# A nanobody against a winged helix-turn-helix protein

The target is a winged helix-turn-helix DNA-binding protein, possibly just one domain of it. The starting nanobody sits against two of its helical stretches and an adjoining loop.

Target sequence: MDAERSTPNRRDVVRAHPLREALLSLIDRDGTTTSTIAAGELGESTGSCSFHLRRLEALGVIEAVPGAGRVKPWRRVRAEQASLNRELEDTAYASWLAAKTSDDEDFAFSAVVPLAEGELAELRARLHRVLHDFIGSEPRSDTTTPTAVIIRAFPLHED

Starting binder: EVQLVESGGGVVQPGRSLRLSCAASGFALRDYQMHWVRQAPGKGLEWIGNIYAGGRTNYNPSLKSLVTISRDDSTNTLYLQMNSLRAEDTAIYYCARLDWGGDPGSPFDYWGKGTLVTVSS

Computed backbone of the complex, before any changes:
């Protein structure tokens, strides 16, 4: 029995479609690809490659490369890196809670918002753009306070 | 392909200094904001500091007097200088590249594999 068929997961979904498997192999070889590059490399239409790249993104297997100009390259989601980022966020908050004083400036905001399909992605993009202005810019002041900003949005589930 | 490879870790005595390196390939360090992070045994990850593309640095206040981040653009190498090392500085040290893109993702898109520093008598 082929071991590749024994477990229903992201890899099984990926292997169920030859073009998507070829796209992933291309990304693994080159680090990134675009729909135009993939179409040329694989002998497929740009539209077909674009459709399947978006499908792979929806499955959480690839992501768009940040800061790209007119061309939007795609890369593998690195599960290890996502775990490290999450751990760093959680540790920073826990450490601050344990060490904070009454003099610390902080704020917290929470809401339950009804989001239609696609609206979570829009919210994420707007929040990221706001943070981008602070994260990317070299400080104009010689005196700064390193400040952690953690933003999380998740669906509320029954249970 | 983007890679980050830390080096310079090892066993050092308390009170000594140590410089860690992070060799970057697949991108130019001067175009990205770079960070140092560490993880002590049995503990969570702790942010050390960053260097902006323009060269300014920023540090975790609890480590500010002990560390300096610098960069050599000609060799594409990031450095962490650590002084007056203590036992609690025993940790795996990572360099990480800040995700600077338009689409949301992880704040650091590439992490090195880490280099181990052991501060022991």
């Amino acid at each position: 029995m082929d071991a590749e068929r024994s477990t229903p997961n992201r890899r099984d979904v990926v292997r169920a479609h030859p073009l998507r498997e070829a796209l992933l192999s291309l990304i693994d070889r080159d680090g990134t690809t675009t729909s135009t590059i993939a179409a040329g490399e694989l002998g497929e239409s740009t539209g077909s490659c674009s459709f399947h790249l978006r499908r792979l993104e929806a499955l959480g297997v690839i992501e768009a490369v940040p800061g790209a100009g007119r061309v939007k390259p795609w890369r593998r989601v690195r599960a290890e890196q996502a775990s490290l980022n999450r751990e760093l966020e959680d540790t920073a908050y826990a450490s601050w809670l344990a060490a904070k004083t009454s003099d610390d400036e902080d704020f917290a905001f929470s809401a339950v918002v009804p989001l239609a399909e696609g609206e979570l992605a829009e919210l994420r993009a707007r929040l990221h753009r706001v943070l981008h202005d602070f994260i990317g810019s070299e400080p104009r002041s010689d005196t700064t306070t390193p400040t952690a900003v953690i933003i999380r949005a998740f669906p509320l589930h029954e249970d | 392909e983007v890679q980050l490879v830390e080096s310079g870790g090892g066993v050092v005595q308390p009170g000594r200094s140590l410089r860690l390196s992070c060799a970057a390939s697949g991108f130019a360090l001067r175009d990205y904001q770079m960070h140092w992070v560490r993880q002590a045994p049995g503990k969570g990850l702790e942010w050390i500091g960053n260097i902006y593309a323009g060269g300014r640095t920023n540090y975790n206040p609890s480590l500010k007097s002990l560390v300096t981040i610098s960069r050599d653009d000609s060799t594409n190498t990031l450095y962490l200088q650590m002084n007056s090392l203590r036992a609690e500085d025993t940790a795996i040290y990572y360099c990480a590249r800040l995700d600077w893109g338009g689409d949301p993702g992880s704040p650091f898109d590439y992490w090195g594999k880490g280099t181990l520093v052991t501060v022991s008598s």

Every structure and outcome here is a prediction, with no binding measurement behind it. Each mutant carries swaps in the binder and is compared with the running best. Numbering is sequential along each chain and follows no antibody scheme.

## CDR3 at the helix, CDR2 at the loop

In CDR3, binder Trp100 rests against target His132 and Gly136, and its backbone hydrogen-bonds to His132. What does W100H do?

Result: Predicted binding is about the same, so the starting design stays. His100 only grazes target His132, the pose shifts, and binder Glu1 meets target Asp28. The large indole ring appears dispensable.

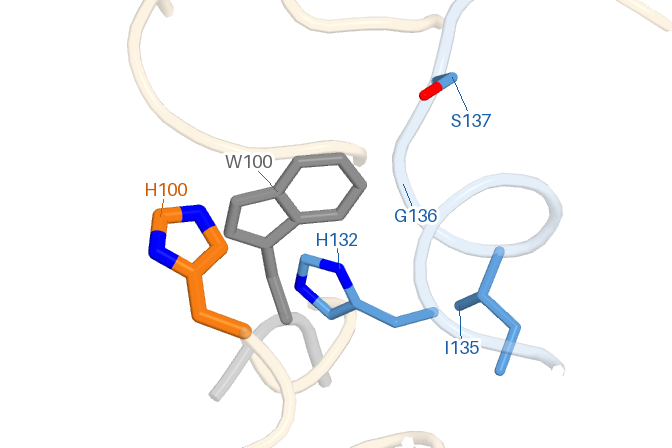
W100H, with the old side chain in gray, the new one in orange, and target His132, Ile135, Gly136 and Ser137 in blue. In every panel, a dashed line is a polar contact in that particular model; the text goes by what most predictions agree on, which may be fewer bonds.

Binder Tyr59, in CDR2, just brushes target Pro146. How does Y59F, which removes its hydroxyl, fare?

Result: The swap is expected to be neutral and is not kept. Phe59 makes the same faint contact, suggesting that the hydroxyl adds little. Elsewhere, binder Trp100 loses its backbone bond to target His132.

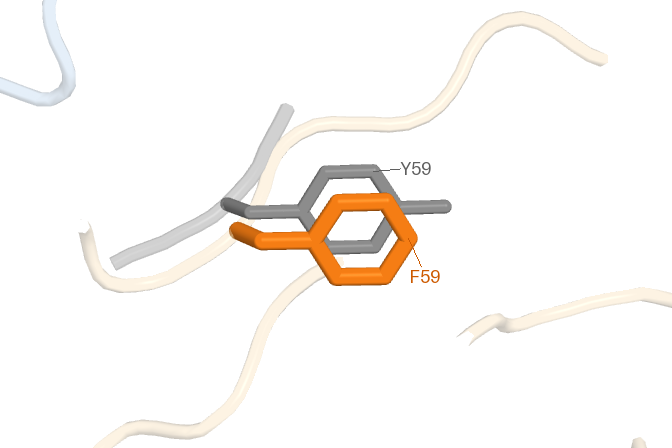
Y59F, with no target residue near enough to draw.

Binder Tyr52 in CDR2 lies along target Ser137, Glu138 and Pro139, while binder Tyr110 in CDR3 hardly reaches target Gln81. What follows from Y52T/Y110K?

Result: Predicted binding holds level, and neither swap is kept. Thr52 has no lasting contact, while the Lys110 backbone bonds to target Gln81. In a shifted pose, binder Arg56 loses part of its hold on the loop, and binder Trp100 gains target His128, Leu131 and Ile135. Gains may offset losses.

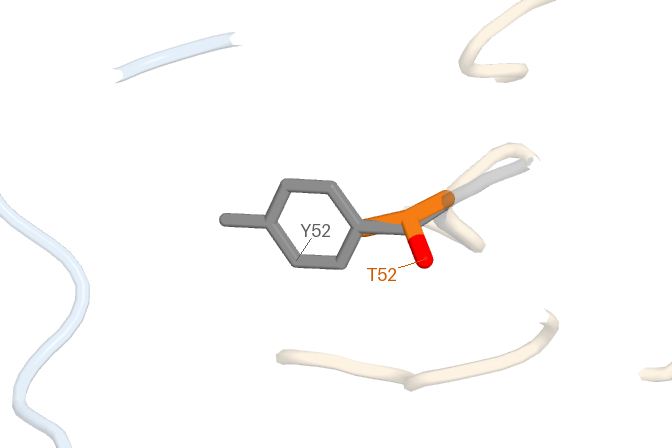
Y52T, with the old binder overlaid on the new pose and no target residue close enough to show.

Binder Arg56 in CDR2 lies against target Glu138 and Pro139 and forms a salt bridge with target Asp142. Its backbone bonds to Glu138, and its side chain to the target backbone at Pro139 and Ser141. What happens with R56T?

Result: The mutant is a comparable predicted binder and is set aside. Thr56 hydrogen-bonds to target Glu138 and touches Pro139, while binder Trp100 gains target Ile135. The salt bridge disappears at no evident net cost.

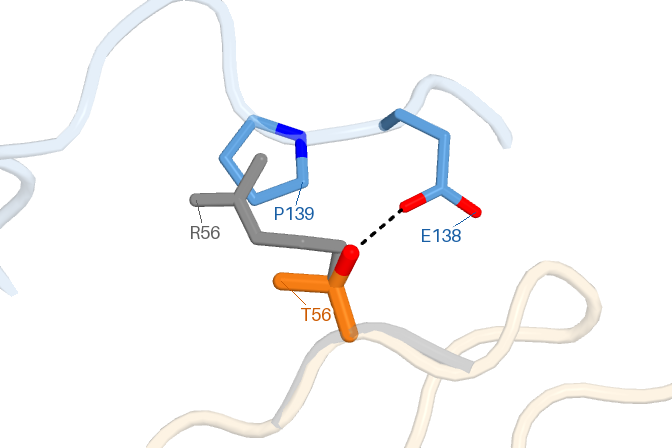
R56T beside target Glu138 and Pro139, with the old binder overlaid on the new pose.

What if R56N replaces that same arginine, with its bonds along the target loop, by a short amide?

Result: Little changes in predicted binding, and Arg56 stays. Asn56 retains only the contact with target Pro139. Binder Leu116 meets target Leu59, and binder Trp100 loses its bond to target His132. The arginine's polar contacts may be worth little because water competes for them.

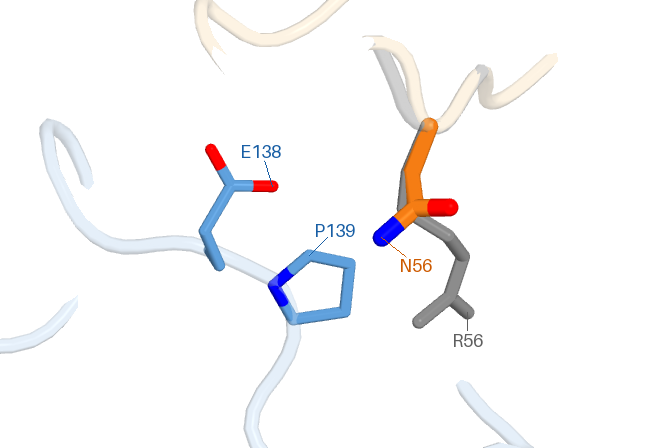
R56N near target Glu138 and Pro139, with the old binder superimposed.

R56Y puts an aromatic ring where the arginine reaches from target Glu138 to Asp142. How does it compare?

Result: It is predicted to bind about equally well and is not adopted. Tyr56 leans on target Glu138 and Pro139, and the pose shifts, loosening CDR3 contacts with target His128, His132 and Gly136. Binder position 56 seems to tolerate very different side chains.

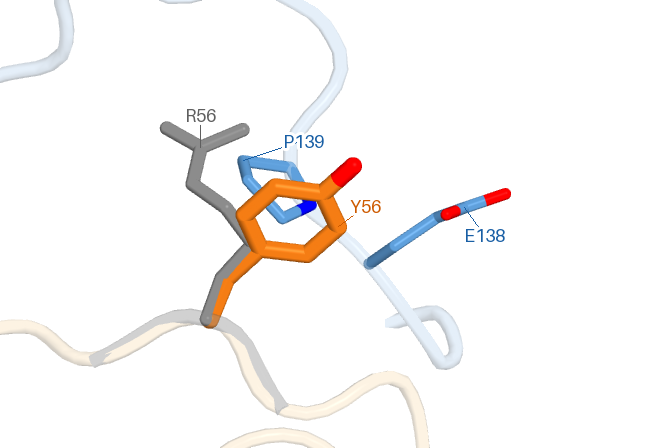
R56Y with target Glu138 and Pro139, the old binder laid over the new pose.

Y59R adds a positive charge where binder Tyr59 skims target Pro146. What is the effect?

Result: The swap is expected neither to help nor to hurt, and the starting design stands. Arg59 also scarcely reaches Pro146, which suggests a peripheral position. Elsewhere, binder Leu45 gains a backbone bond to target Thr91, binder Arg56 lets go of target Glu138, and binder Trp100 trades a hydrogen bond for more packing.

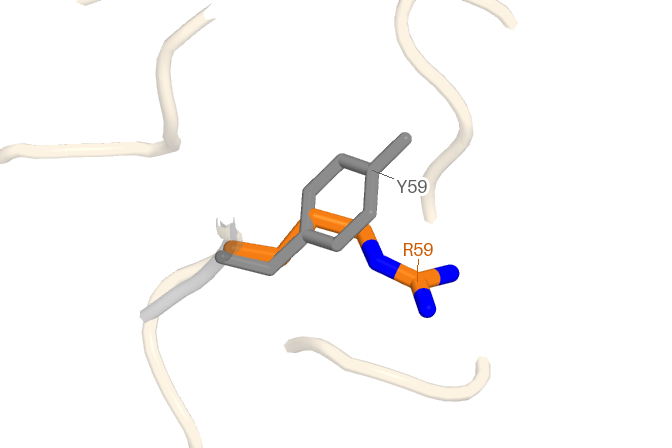
Y59R, with the old binder superimposed and no target residue within drawing range.

Binder Asn58 in CDR2 sits against target Pro146. What does N58L, similar in size but nonpolar, do?

Result: This mutant is a better predicted binder and becomes the running best. Leu58 still meets Pro146, and its hydrocarbon side chain probably suits the proline ring better than an amide does. The pose also shifts: binder Trp100 bonds to target His128 in place of His132, and binder Leu98 leaves target Ile135.

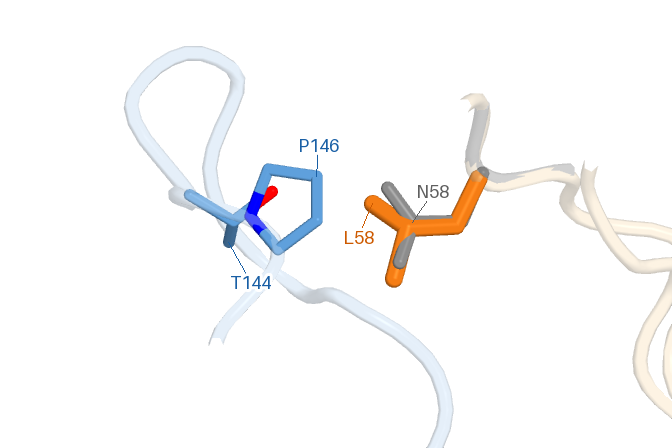
N58L beside target Thr144 and Pro146, with the old binder overlaid on the new pose.

## The CDRs from target Asn85 to Pro146

Binder Arg56 now touches and hydrogen-bonds to target Glu138 and Pro139, while binder Ser106 in CDR3 bonds to target Asn85. How does R56S/S106G fare?

Result: The pair is predicted to stabilize the complex, and both swaps carry forward. Ser56 keeps the packing and the backbone bond to target Glu138, and its hydroxyl also bonds to that residue. Gly106 makes no consistent contact. The hydroxyl may contribute, but Thr56 made a similar bond without benefit, and neither swap can be credited alone.

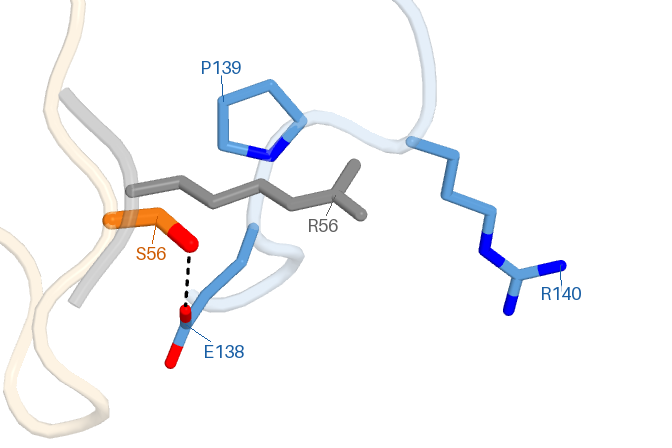
R56S with target Glu138, Pro139 and Arg140.

Binder Trp100 now bonds to the backbone of target His128 and lies across His128, Leu131, His132 and Ile135. Also in CDR3, Pro104 meets target Arg124 and binder Gly105 has no regular partner, while Ala53 in CDR2 grazes target Glu138. What comes of A53Q/W100H/P104T/G105P?

Result: Together these swaps are expected to help, giving a new running best. The Pro105 backbone bonds to target Asn85, and binder Leu18 reaches target Val14. The other new residues make only glancing contact: Gln53 with target Glu138, His100 with target His128 and His132, and Thr104 with target Asn85. Proline in place of glycine may stiffen CDR3 in a useful shape, though the gain cannot be assigned to one swap.

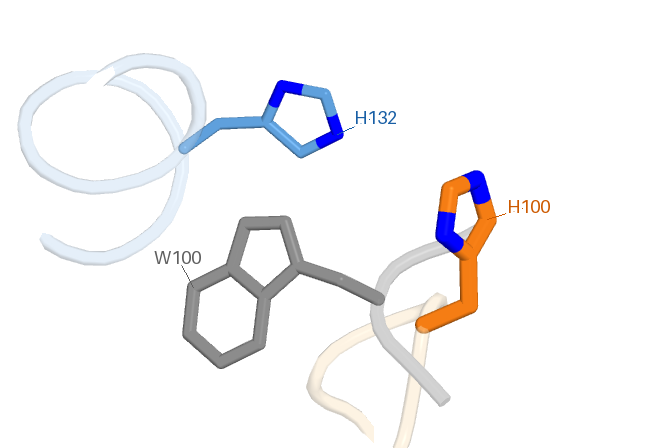
W100H near target His132, with the old binder superimposed.

In CDR2, Tyr52 covers target Ser137, Glu138 and Pro139, and binder Leu58 rests on target Pro146. What does Y52T/L58R do?

Result: The mutant is a far poorer predicted binder and is dropped. Thr52 hydrogen-bonds to target Glu138, but Arg58 only brushes target Thr144. Binder Ser56 also loses its packing against Glu138. Since Y52T was tolerated in another combination, suspicion falls on the charge replacing leucine, or on losing both packing residues at once.

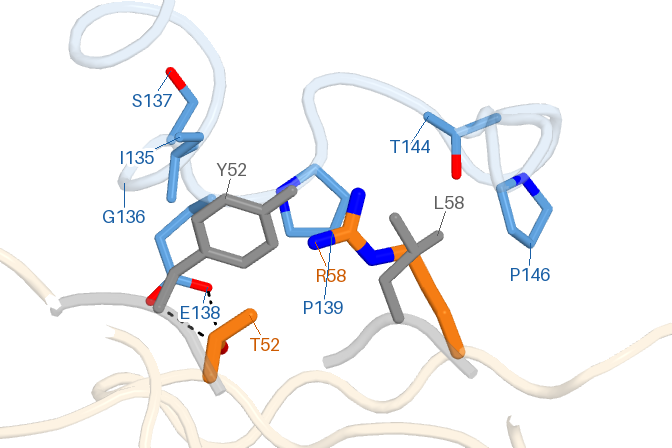
Y52T/L58R with target Ile135 through Pro139, Thr144 and Pro146.

Binder Gln33 in CDR1 bonds to the backbone of target Ile135, and the backbone of Gly54 in CDR2 bonds to target Glu138. In CDR3, Gly102 skims target Arg124 and His128, and binder Pro107 presses against target Asn85. How does Q33E/G54R/G102D/P107I compare?

Result: The set is predicted to destabilize the complex greatly and is not kept. In a shifted pose, Glu33 loses the Ile135 bond and Ile107 hardly meets Asn85. Arg54 keeps its backbone bond and lies against target Glu138, while the Asp102 backbone bonds to target His128. Charged glutamate cannot donate a hydrogen bond as glutamine can, which is one possible cause among these changes.

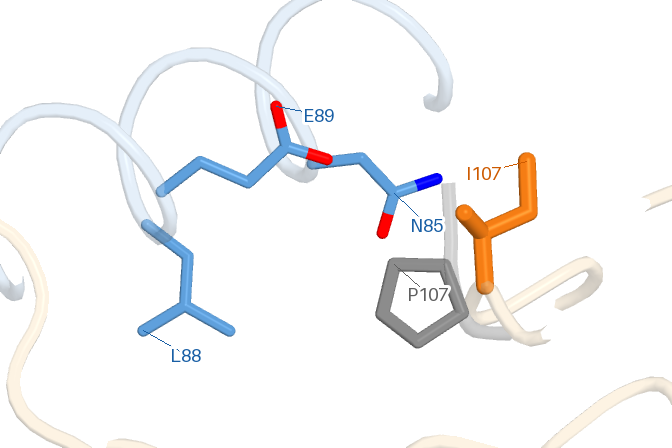
P107I with target Asn85, Leu88 and Glu89.

## CDR3 and the target helices

Binder Phe108 sets its ring against target Leu88, and its backbone bonds to target Asn85. What happens with F108S?

Result: This swap is expected to hurt badly, so Phe108 stays. Ser108 has no stable contact, and binder Pro105 and Pro107 both lose target Asn85. New contacts from binder Asp109 to Asn85 and binder Trp111 to Leu88 do not make up for it. The ring probably both covers a hydrophobic patch and holds CDR3 in position.

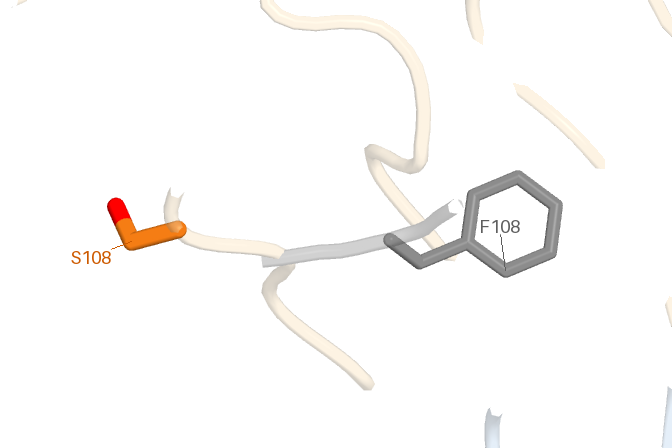
F108S, with the old binder overlaid and no target residue near enough to show.

Binder Gly101 lies just within reach of target His128. What does G101E change?

Result: Predicted binding is essentially unchanged, and the running best stands. Glu101 likewise only grazes His128. Binder Val12 and Leu18 lose target Val14, suggesting that those framework contacts matter little.

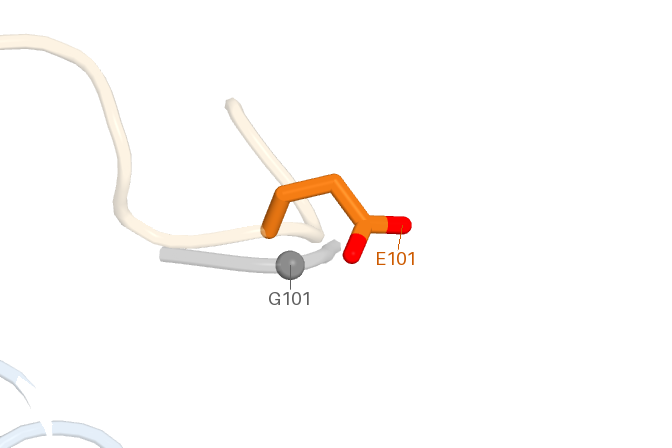
G101E, with no target residue close enough to draw.

## Around target Pro146 and Ile135

Binder Leu58 contacts target Pro146. With CDR2 and CDR3 both altered since the leucine arrived, what does the reversal L58N do?

Result: A poorer predicted binder emerges, and Leu58 is retained. Asn58 hydrogen-bonds to target Thr144, but neither it nor binder Pro61 now packs against Pro146. Nonpolar cover of the proline appears more valuable than that new bond.

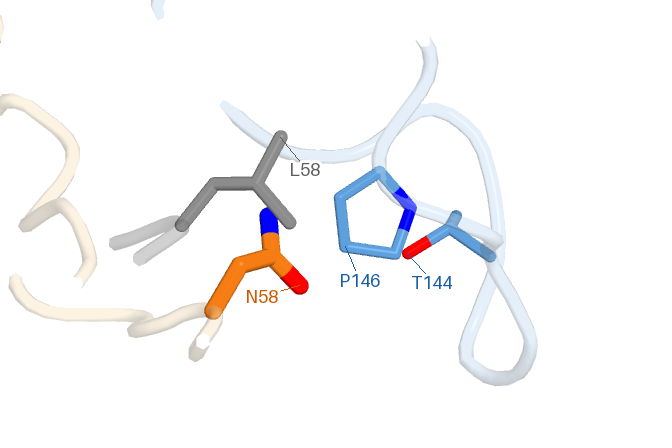
L58N beside target Thr144 and Pro146.

Binder Gln33 bonds to the backbone of target Ile135, and binder Gly101 brushes target His128. How does Q33W/G101Y, with an aromatic ring at each, fare?

Result: The pair is predicted to destabilize the complex sharply and is discarded. Trp33 rests on target Gly136 without the Ile135 bond, and Tyr101 finds no steady partner. Both mutants that replace Gln33 lose this bond and fare much worse, which points to the glutamine, although neither isolates it.

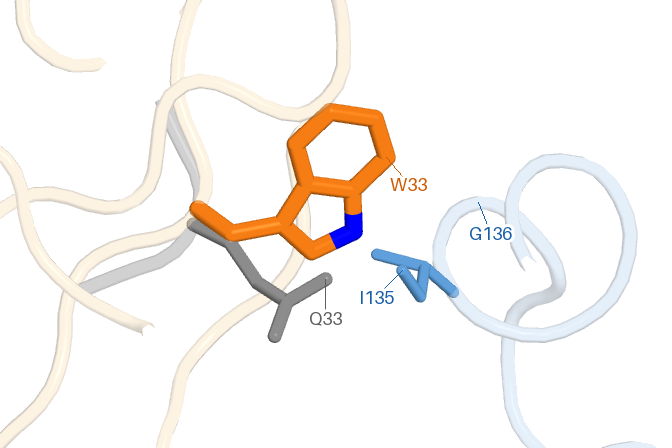
Q33W with target Ile135 and Gly136.

## The whole interface

The overall best carries A53Q/R56S/N58L/W100H/P104T/G105P/S106G. It is a far better predicted binder than the start, with moderate confidence in its modelled interface.

Final binder: EVQLVESGGGVVQPGRSLRLSCAASGFALRDYQMHWVRQAPGKGLEWIGNIYQGGSTLYNPSLKSLVTISRDDSTNTLYLQMNSLRAEDTAIYYCARLDHGGDTPGPFDYWGKGTLVTVSS

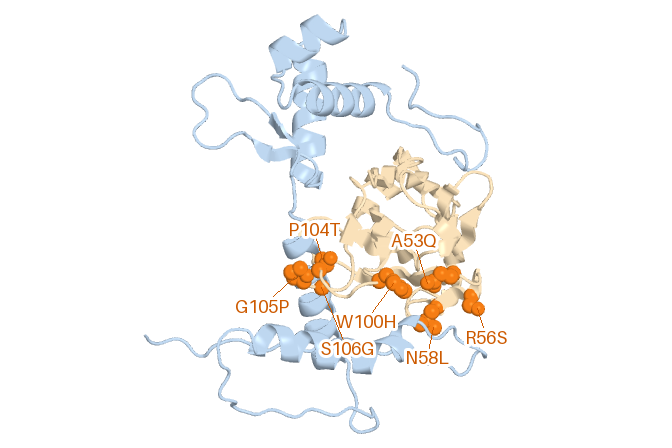
The final complex, with the target in pale blue, the binder in pale orange, and side chains that differ from the start as orange spheres.

The predictions favor nonpolar side chains at two binder positions, each supported by a single swap: leucine at 58 against target Pro146, and phenylalanine at 108 against target Leu88. The framework surrounds both, with binder Trp47 and Pro61 at the proline and binder Val37 and Leu45 at the leucine.

More tentatively, they favor a hydrogen-bond donor like binder Gln33 at the backbone of target Ile135, and a CDR3 that brings Pro105, Pro107 and the Phe108 backbone to target Asn85. Binder Tyr52 and Ser56 line target Glu138 and Pro139, though position 56 accepts varied side chains. Binder position 59 is also tolerant, and position 100 does not need tryptophan.

For predicted binding, the changes to avoid are polar replacements at binder positions 58 and 108 and, less certainly, an acidic or bulky residue at 33. At the two nonpolar anchors, new hydrogen bonds nearby are not expected to repay lost packing.